# Side-chain swaps in a nanobody against a Geminicoccus cupin

The site on this cupin domain-containing protein from Geminicoccus posed a problem of mixed chemistry. Acidic side chains, arginines and aromatic rings lay close together, largely on β-strands, and a binder had to cover the nonpolar surface without stranding the polar groups. All structures were computed, and outcomes reflect predictions about the interface rather than measured affinities.

Target sequence, possibly a single domain: MTNPRPQAFDPDLAIPPEGEATLEGYASDDGVLTTGTWTHAGGRLSAEFAYDEVCILLSGHVRLTDHSGYTAEFKAGETFVIPKGFKGTWETIEPVLKHYVIFDPSRKTS

Starting nanobody (VHH): QVQLVESGGGLVQPGRSLRLSCAASGYNISLKSVAWYRQAPGKQRELVASINGHGNKLYADSVKGRFTISRDNGKNTVYLQMNSLKPEDTAVYYCNVPSYQYWGQGTQVTVSS

Backbone model:
Amino acid sequence: MTNPRPQAFDPDLAIPPEGEATLEGYASDDGVLTTGTWTHAGGRLSAEFAYDEVCILLSGHVRLTDHSGYTAEFKAGETFVIPKGFKGTWETIEPVLKHYVIFDPSRKTS
Amino acid sequence: QVQLVESGGGLVQPGRSLRLSCAASGYNISLKSVAWYRQAPGKQRELVASINGHGNKLYADSVKGRFTISRDNGKNTVYLQMNSLKPEDTAVYYCNVPSYQYWGQGTQVTVSS
């Protein structure tokens, strides 16, 4: 058997002219820890997060607003967490290139 | 060979509902993001909704509260439930697996009186 090998995130996933793109990366055997890269061209999306997600913003500018009106903004170079249970709006103000790490213990099967 | 087949489109009156299906073959989509896009004549293709492998759902503002994306991993299929349809929802609807840039052939939805 070979040793498990370290993996890099893809730093260069293209931002499409519209919509989104995703490159799934590492996933633990039980699916609890997953990583990848996500890009989004712009605009406002409604989202509900059922898991904790660490976001590493390589480029872009994002605004997150919850249903109470609380707003947080993040720009390129920042790392932030969207906690499990967040419901609200993800607004891509400038095109986003983001690495993500998801912790989702509900992915354990049976 | 990956194949995505959309179905469930049609002609309906405003206020009615349709359920679109995107069935995948040759590839297991259970851990992948899947998205619905639409394109009206003369307009750019736009993201309508997406669902990731963890069940996170994203919706464009124009369909928020009216459309619901879901998946059935046992059938390797993603659905778009479209309620309270409006004439501006008229478009060809495509499903897409963003990781591989695979696209279906589309299904026409027409909402008119």

Numbering is sequential along each chain and follows no antibody scheme. Each step made swaps in the nanobody and compared the result with the parent sequence, the best design up to that point.

## L58F

L58F, in CDR2, underperformed in silico. Leucine had rested against target Trp38, Leu45 and Ala47, whereas phenylalanine reached Phe49 and lost Trp38. The ring probably fitted this hydrophobic patch less well, and a hydrogen bond gained between binder Asn56 and target Tyr51 did not compensate.

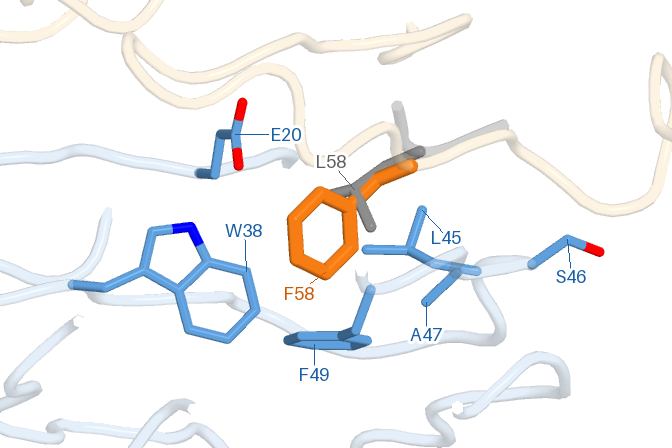
L58F near target Trp38, Leu45, Ala47 and Phe49, with the old side chain gray, the new one orange and the target blue. Only one of the repeated predictions is pictured each time, with dashes for its possible hydrogen bonds; the text goes by what most predictions agree on, which may be fewer bonds.

## H54F and Y59H

The CDR2 pair H54F and Y59H ranked far worse, leaving no reliable binding mode. His54 had hydrogen-bonded to target Thr34 and Asp104 while nestling against Tyr51, Ile102 and Arg107, and Tyr59 had paired its backbone with target Ser46. Phenylalanine lacks histidine's polar ring nitrogens, a plausible but unisolated cause.

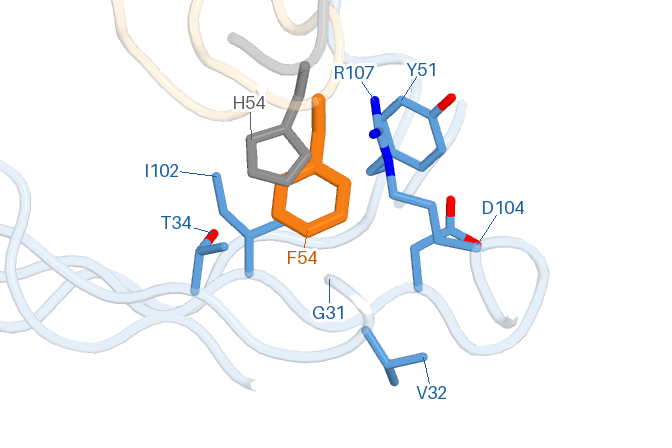
H54F with target Thr34, Tyr51, Ile102, Asp104 and Arg107.

## N56G and K57T

Together, N56G and K57T in CDR2 were predicted to stabilize the complex, and both entered the parent sequence. Gly56 gave up most of asparagine's contact with target Tyr51, but Thr57 formed a backbone hydrogen bond with target Glu48, which lysine had only grazed. Binder His54 also gained a bond to target Arg107, and Pro98 settled against Thr22. Glycine's flexibility or threonine's strand preference may have helped.

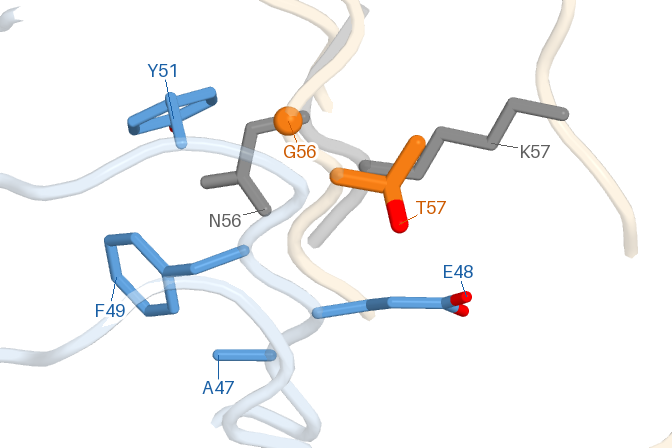
N56G and K57T beside target Glu48 and Tyr51.

## S30Q and N52I

S30Q in CDR1 with N52I in CDR2 had a strongly negative predicted effect, and the nanobody could not be placed reliably. Ser30 had only brushed target Arg107. Asn52 had hydrogen-bonded to target Tyr51, which an isoleucine side chain cannot do, making that swap the likelier cause.

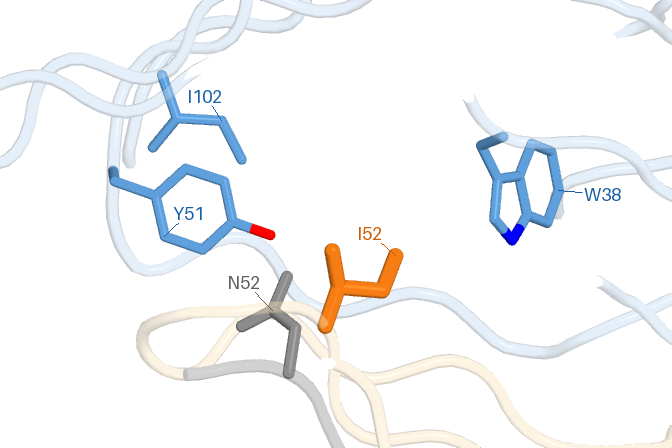
N52I near target Trp38, Tyr51 and Ile102.

## L31M and L58I

Combining L31M in CDR1 with L58I ranked far worse and left the binding mode uncertain. Leu31 had made only glancing contact with target Glu24 and Arg107. Isoleucine branches closer to the backbone than leucine, so it may have suited the target's Trp38 patch poorly despite being equally hydrophobic.

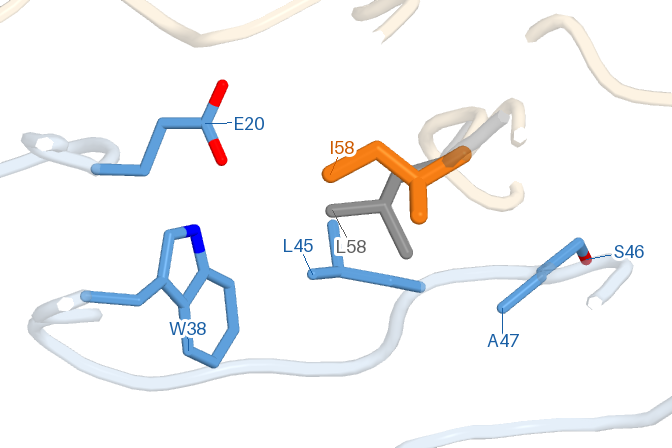
L58I facing target Trp38, Leu45 and Ala47.

## K32R and T57R

K32R in CDR1 and T57R in CDR2 left the ranking essentially unchanged and were not kept. Arg32 turned lysine's contact with target Glu24 into a salt bridge, and binder Ser99 regained a bond to the target's Thr22 backbone, without net benefit. Arg57 retained the backbone bond to target Glu48, which evidently did not require threonine.

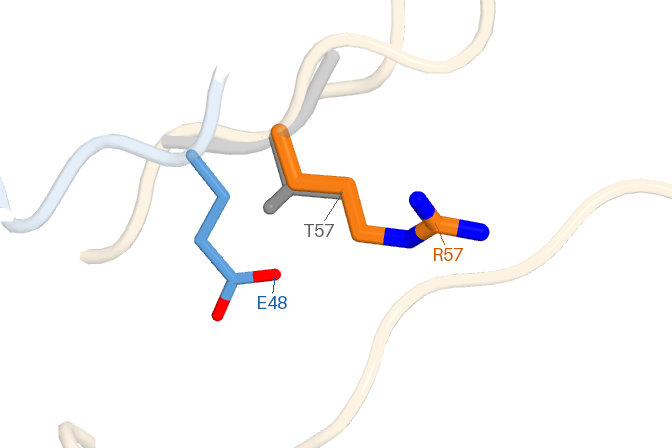
T57R beside target Glu48.

## S33Y and N52L

S33Y in CDR1, paired with N52L, underperformed badly in silico and gave no dependable complex. Ser33 had lain against target Thr22 with its backbone bonded to Glu24, a spot that tyrosine may have crowded. Leu52 could not reproduce asparagine's bond to target Tyr51.

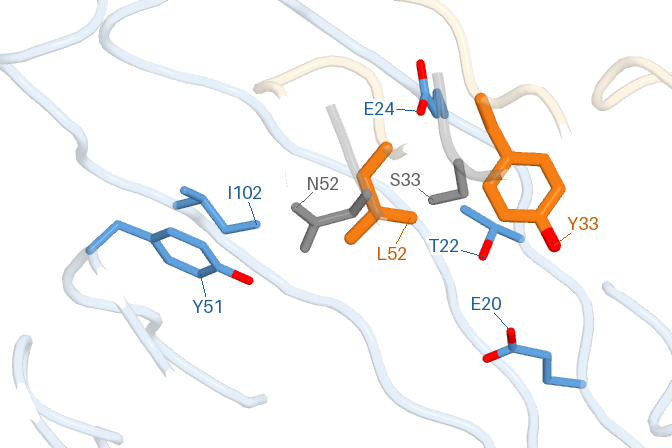
S33Y and N52L near target Thr22, Glu24 and Tyr51.

## S33A and N52I

S33A with N52I also ranked far worse, again without a trustworthy placement. Alanine was unlikely to crowd target Thr22 or Glu24, although it removed serine's hydroxyl. The recurring loss of binder Asn52 was the simpler explanation.

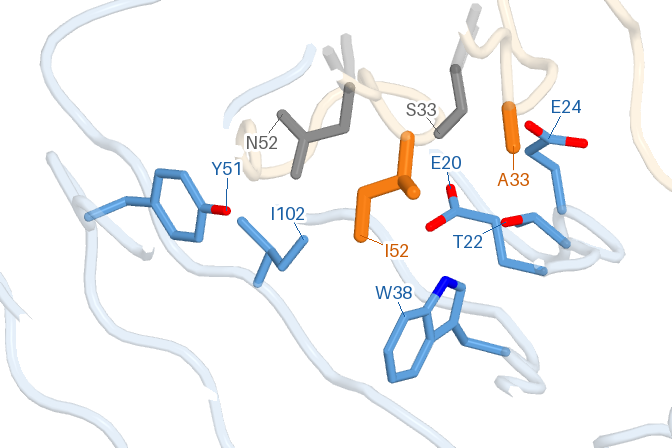
S33A and N52I with target Thr22, Glu24, Trp38 and Tyr51.

## H54D and L58H

H54D and L58H were predicted to destabilize the complex severely, and no clear binding mode remained. Aspartate replaced the histidine ring with a negative charge where target Asp104 could repel it. His58 would bring polar atoms to the target's Trp38 patch, so either swap could have been responsible.

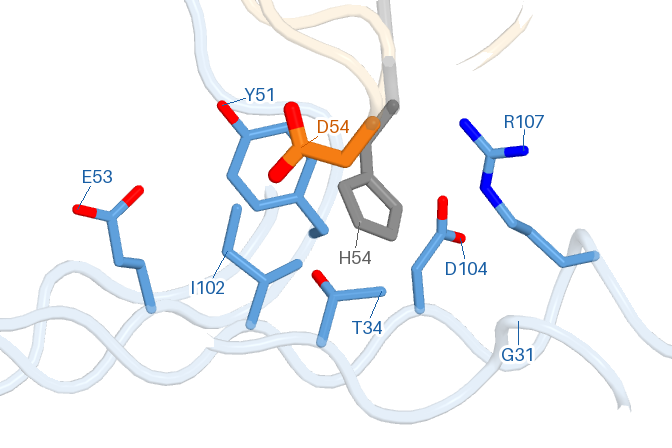
H54D, overlaid on the earlier design's pose, near target Thr34, Asp104 and Arg107.

## L31Q and Y59F

The predicted effect of L31Q with Y59F was neutral, so the parent sequence stood. Gln31, like leucine, only skimmed target Arg107. Phe59 preserved the backbone bond to target Ser46, suggesting that the tyrosine hydroxyl contributed little.

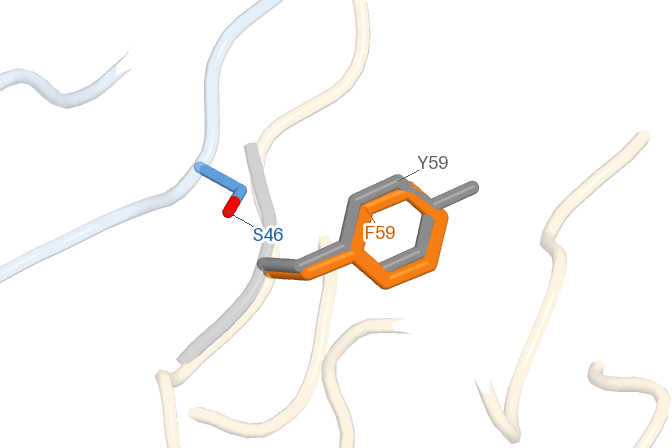
Y59F next to target Ser46.

## P98G

P98G, in CDR3, outperformed the parent sequence in silico and was carried forward. Proline had pressed against target Ala21 and Thr22, while glycine made no persistent contact. Neighboring binder Ser99, however, recovered its hydrogen bond to the Thr22 backbone. Removing the rigid ring probably let the loop align better with that strand.

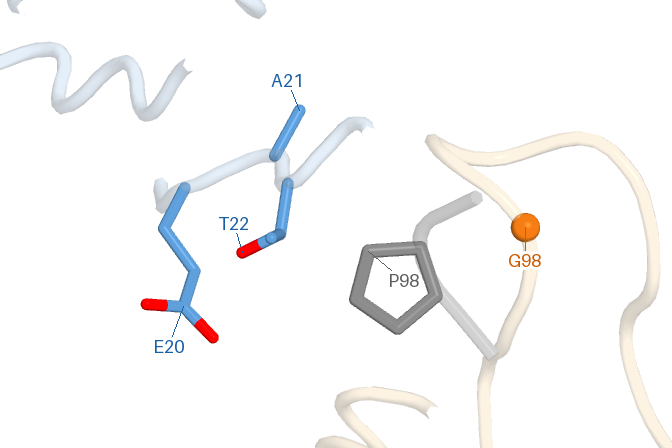
P98G beside target Glu20, Ala21 and Thr22.

## G53R

For G53R, in CDR2, the predicted effect was strongly negative. Arginine kept glycine's backbone bond to target Arg107 and added contact with Glu24, while binder Ser99 touched target Ala21. But binder Ser33 lost a hydrogen bond to Glu24. The long side chain may have disturbed that arrangement or strained a turn suited to glycine.

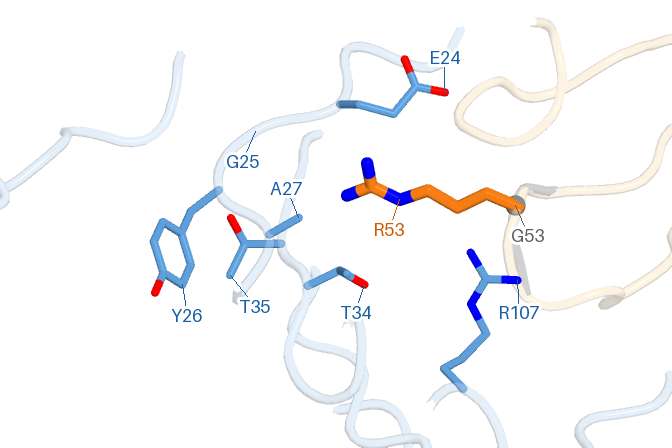
G53R among target Glu24, Thr34 and Arg107.

## S50P and S99Y

S50P in CDR2 with S99Y in CDR3 ranked far worse, and the complex was poorly defined. The serines had hydrogen-bonded to target Glu20 and the Thr22 backbone, respectively. Proline cannot donate such a bond and distorts strands, while tyrosine may have been too bulky.

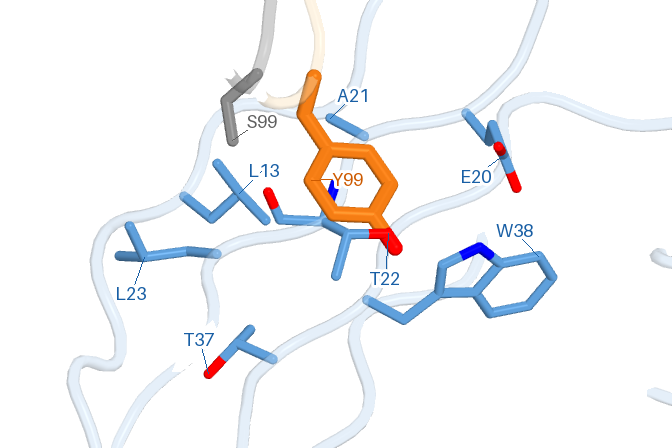
S99Y, superposed on the earlier design's pose, near target Glu20, Ala21 and Thr22.

## L58Y and Y100M

L58Y and the CDR3 swap Y100M underperformed by a wide margin in silico, yielding no credible placement. Tyr100 had leaned on target Pro16, a ring-to-ring contact unavailable to methionine. Tyr58 may have shared phenylalanine's poor fit at the target's Trp38 patch.

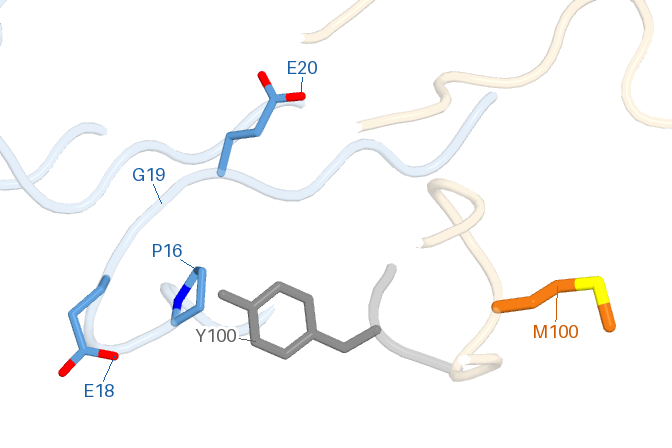
Y100M, laid onto the earlier design's pose, near target Pro16 and Glu18.

## A35G and L58Q

A35G in CDR1 plus L58Q was predicted to destabilize the complex greatly, leaving its geometry unresolved. Ala35 had scarcely reached target Glu20, though glycine could loosen the binder's strand. Gln58 offered a polar amide to the nonpolar patch that leucine had covered.

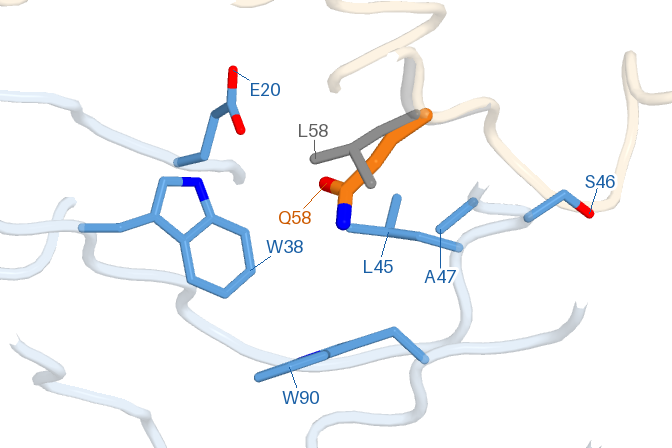
L58Q, placed on the earlier design's pose, facing target Trp38, Leu45 and Ala47.

## N52Y and Y59E

The CDR2 swaps N52Y and Y59E ranked far worse, with no convincing binding mode. Tyrosine can hydrogen-bond, but probably not to target Tyr51 with the short reach of asparagine. Glu59 added charge and removed a ring beside the backbone pairing with target Ser46.

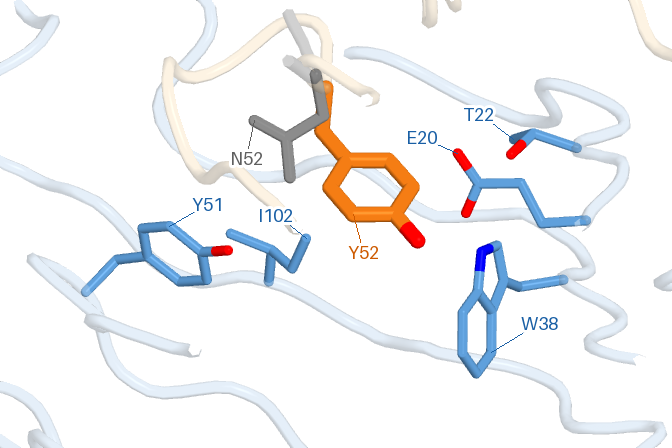
N52Y near target Trp38, Tyr51 and Ile102.

## L31R and G56D

L31R with G56D had a large negative predicted effect and could not be positioned with confidence. Both original residues had been marginal to the interface, so lost contacts did not explain the result. Repulsion was possible, between binder Arg31 and target Arg107 or binder Asp56 and target Glu48.

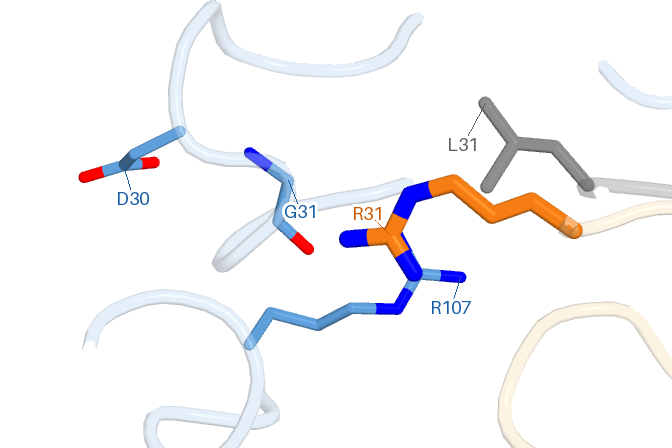
L31R, set onto the earlier design's pose, near target Asp30 and Arg107.

## S50N and Y59L

S50N and Y59L, both in CDR2, underperformed in silico. Asn50 kept serine's hydrogen bond to target Glu20 and added close contact with it, while Leu59 kept the backbone bond to target Ser46. The contacts offered no clear reason for the decline.

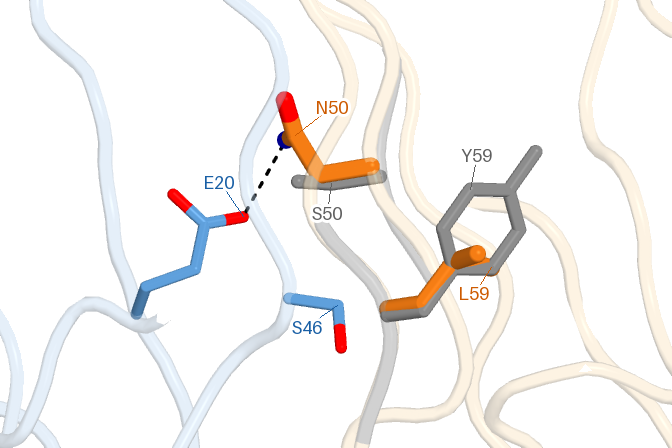
S50N and Y59L with target Glu20 and Ser46.

## N28S and Y100R

N28S in CDR1 with Y100R in CDR3 ranked better, and both were kept. Position 28 made no lasting contact before or after. Arg100 retained tyrosine's contact with target Pro16, reached Ala21, formed a salt bridge with Glu18 and hydrogen-bonded to the backbones of Glu18 and Glu20. Binder Gly98 gained a backbone bond to target Thr22, while Ser99 lost its earlier bond there. Arginine's match to this acidic stretch was the likely source of the gain, although it was not tested alone.

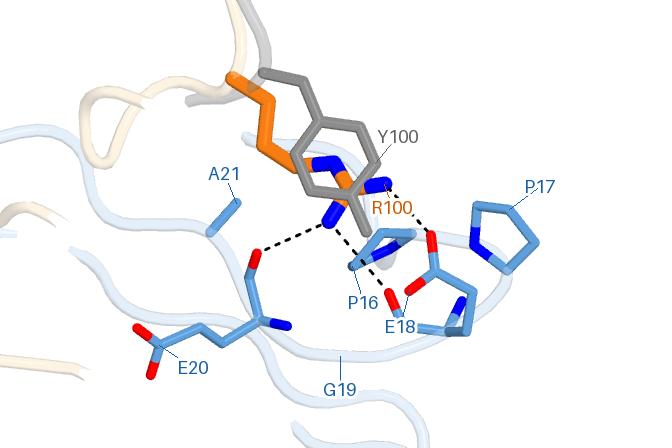
Y100R against target Pro16, Glu18, Glu20 and Ala21.

## The resulting design and what the site favors

The best design carried N28S, N56G, K57T, P98G and Y100R. It ranked far better than the starting nanobody, and its interface was predicted with confidence.

Final sequence: QVQLVESGGGLVQPGRSLRLSCAASGYSISLKSVAWYRQAPGKQRELVASINGHGGTLYADSVKGRFTISRDNGKNTVYLQMNSLKPEDTAVYYCNVGSRQYWGQGTQVTVSS

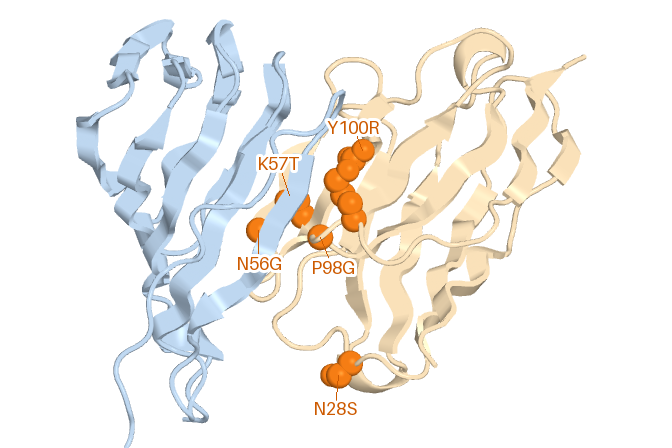
The whole final complex, with the target pale blue, the binder pale orange and side chains differing from the start as orange spheres.

The predictions favored a CDR2 with histidine at 54 bridging target Thr34 and Asp104, a short amide at 52 for Tyr51, leucine at 58 on Trp38, Leu45 and Ala47, and glycine at 53. Every variant that replaced one of these ranked lower, although only L58F and G53R were tested alone.

Backbone pairing with the target's strands also carried the modelled interface. Position 59, which tolerated either tyrosine or phenylalanine, paired with Ser46, and a flexible Gly98 and Ser99 both met Thr22 through their backbones in the final model. The target's acidic residues suited small serines at 33 and 50, facing Glu24 and Glu20, and arginine at 100, which joined framework Arg45 at Glu18. Framework Asp61 countered target Arg44.

The predictions argued against bulk at 53, proline at 98, rings or polar groups at 58, and nonpolar or large residues at 52. They also cautioned against adding positive charge indiscriminately, since a salt bridge to target Glu24 came with no net gain.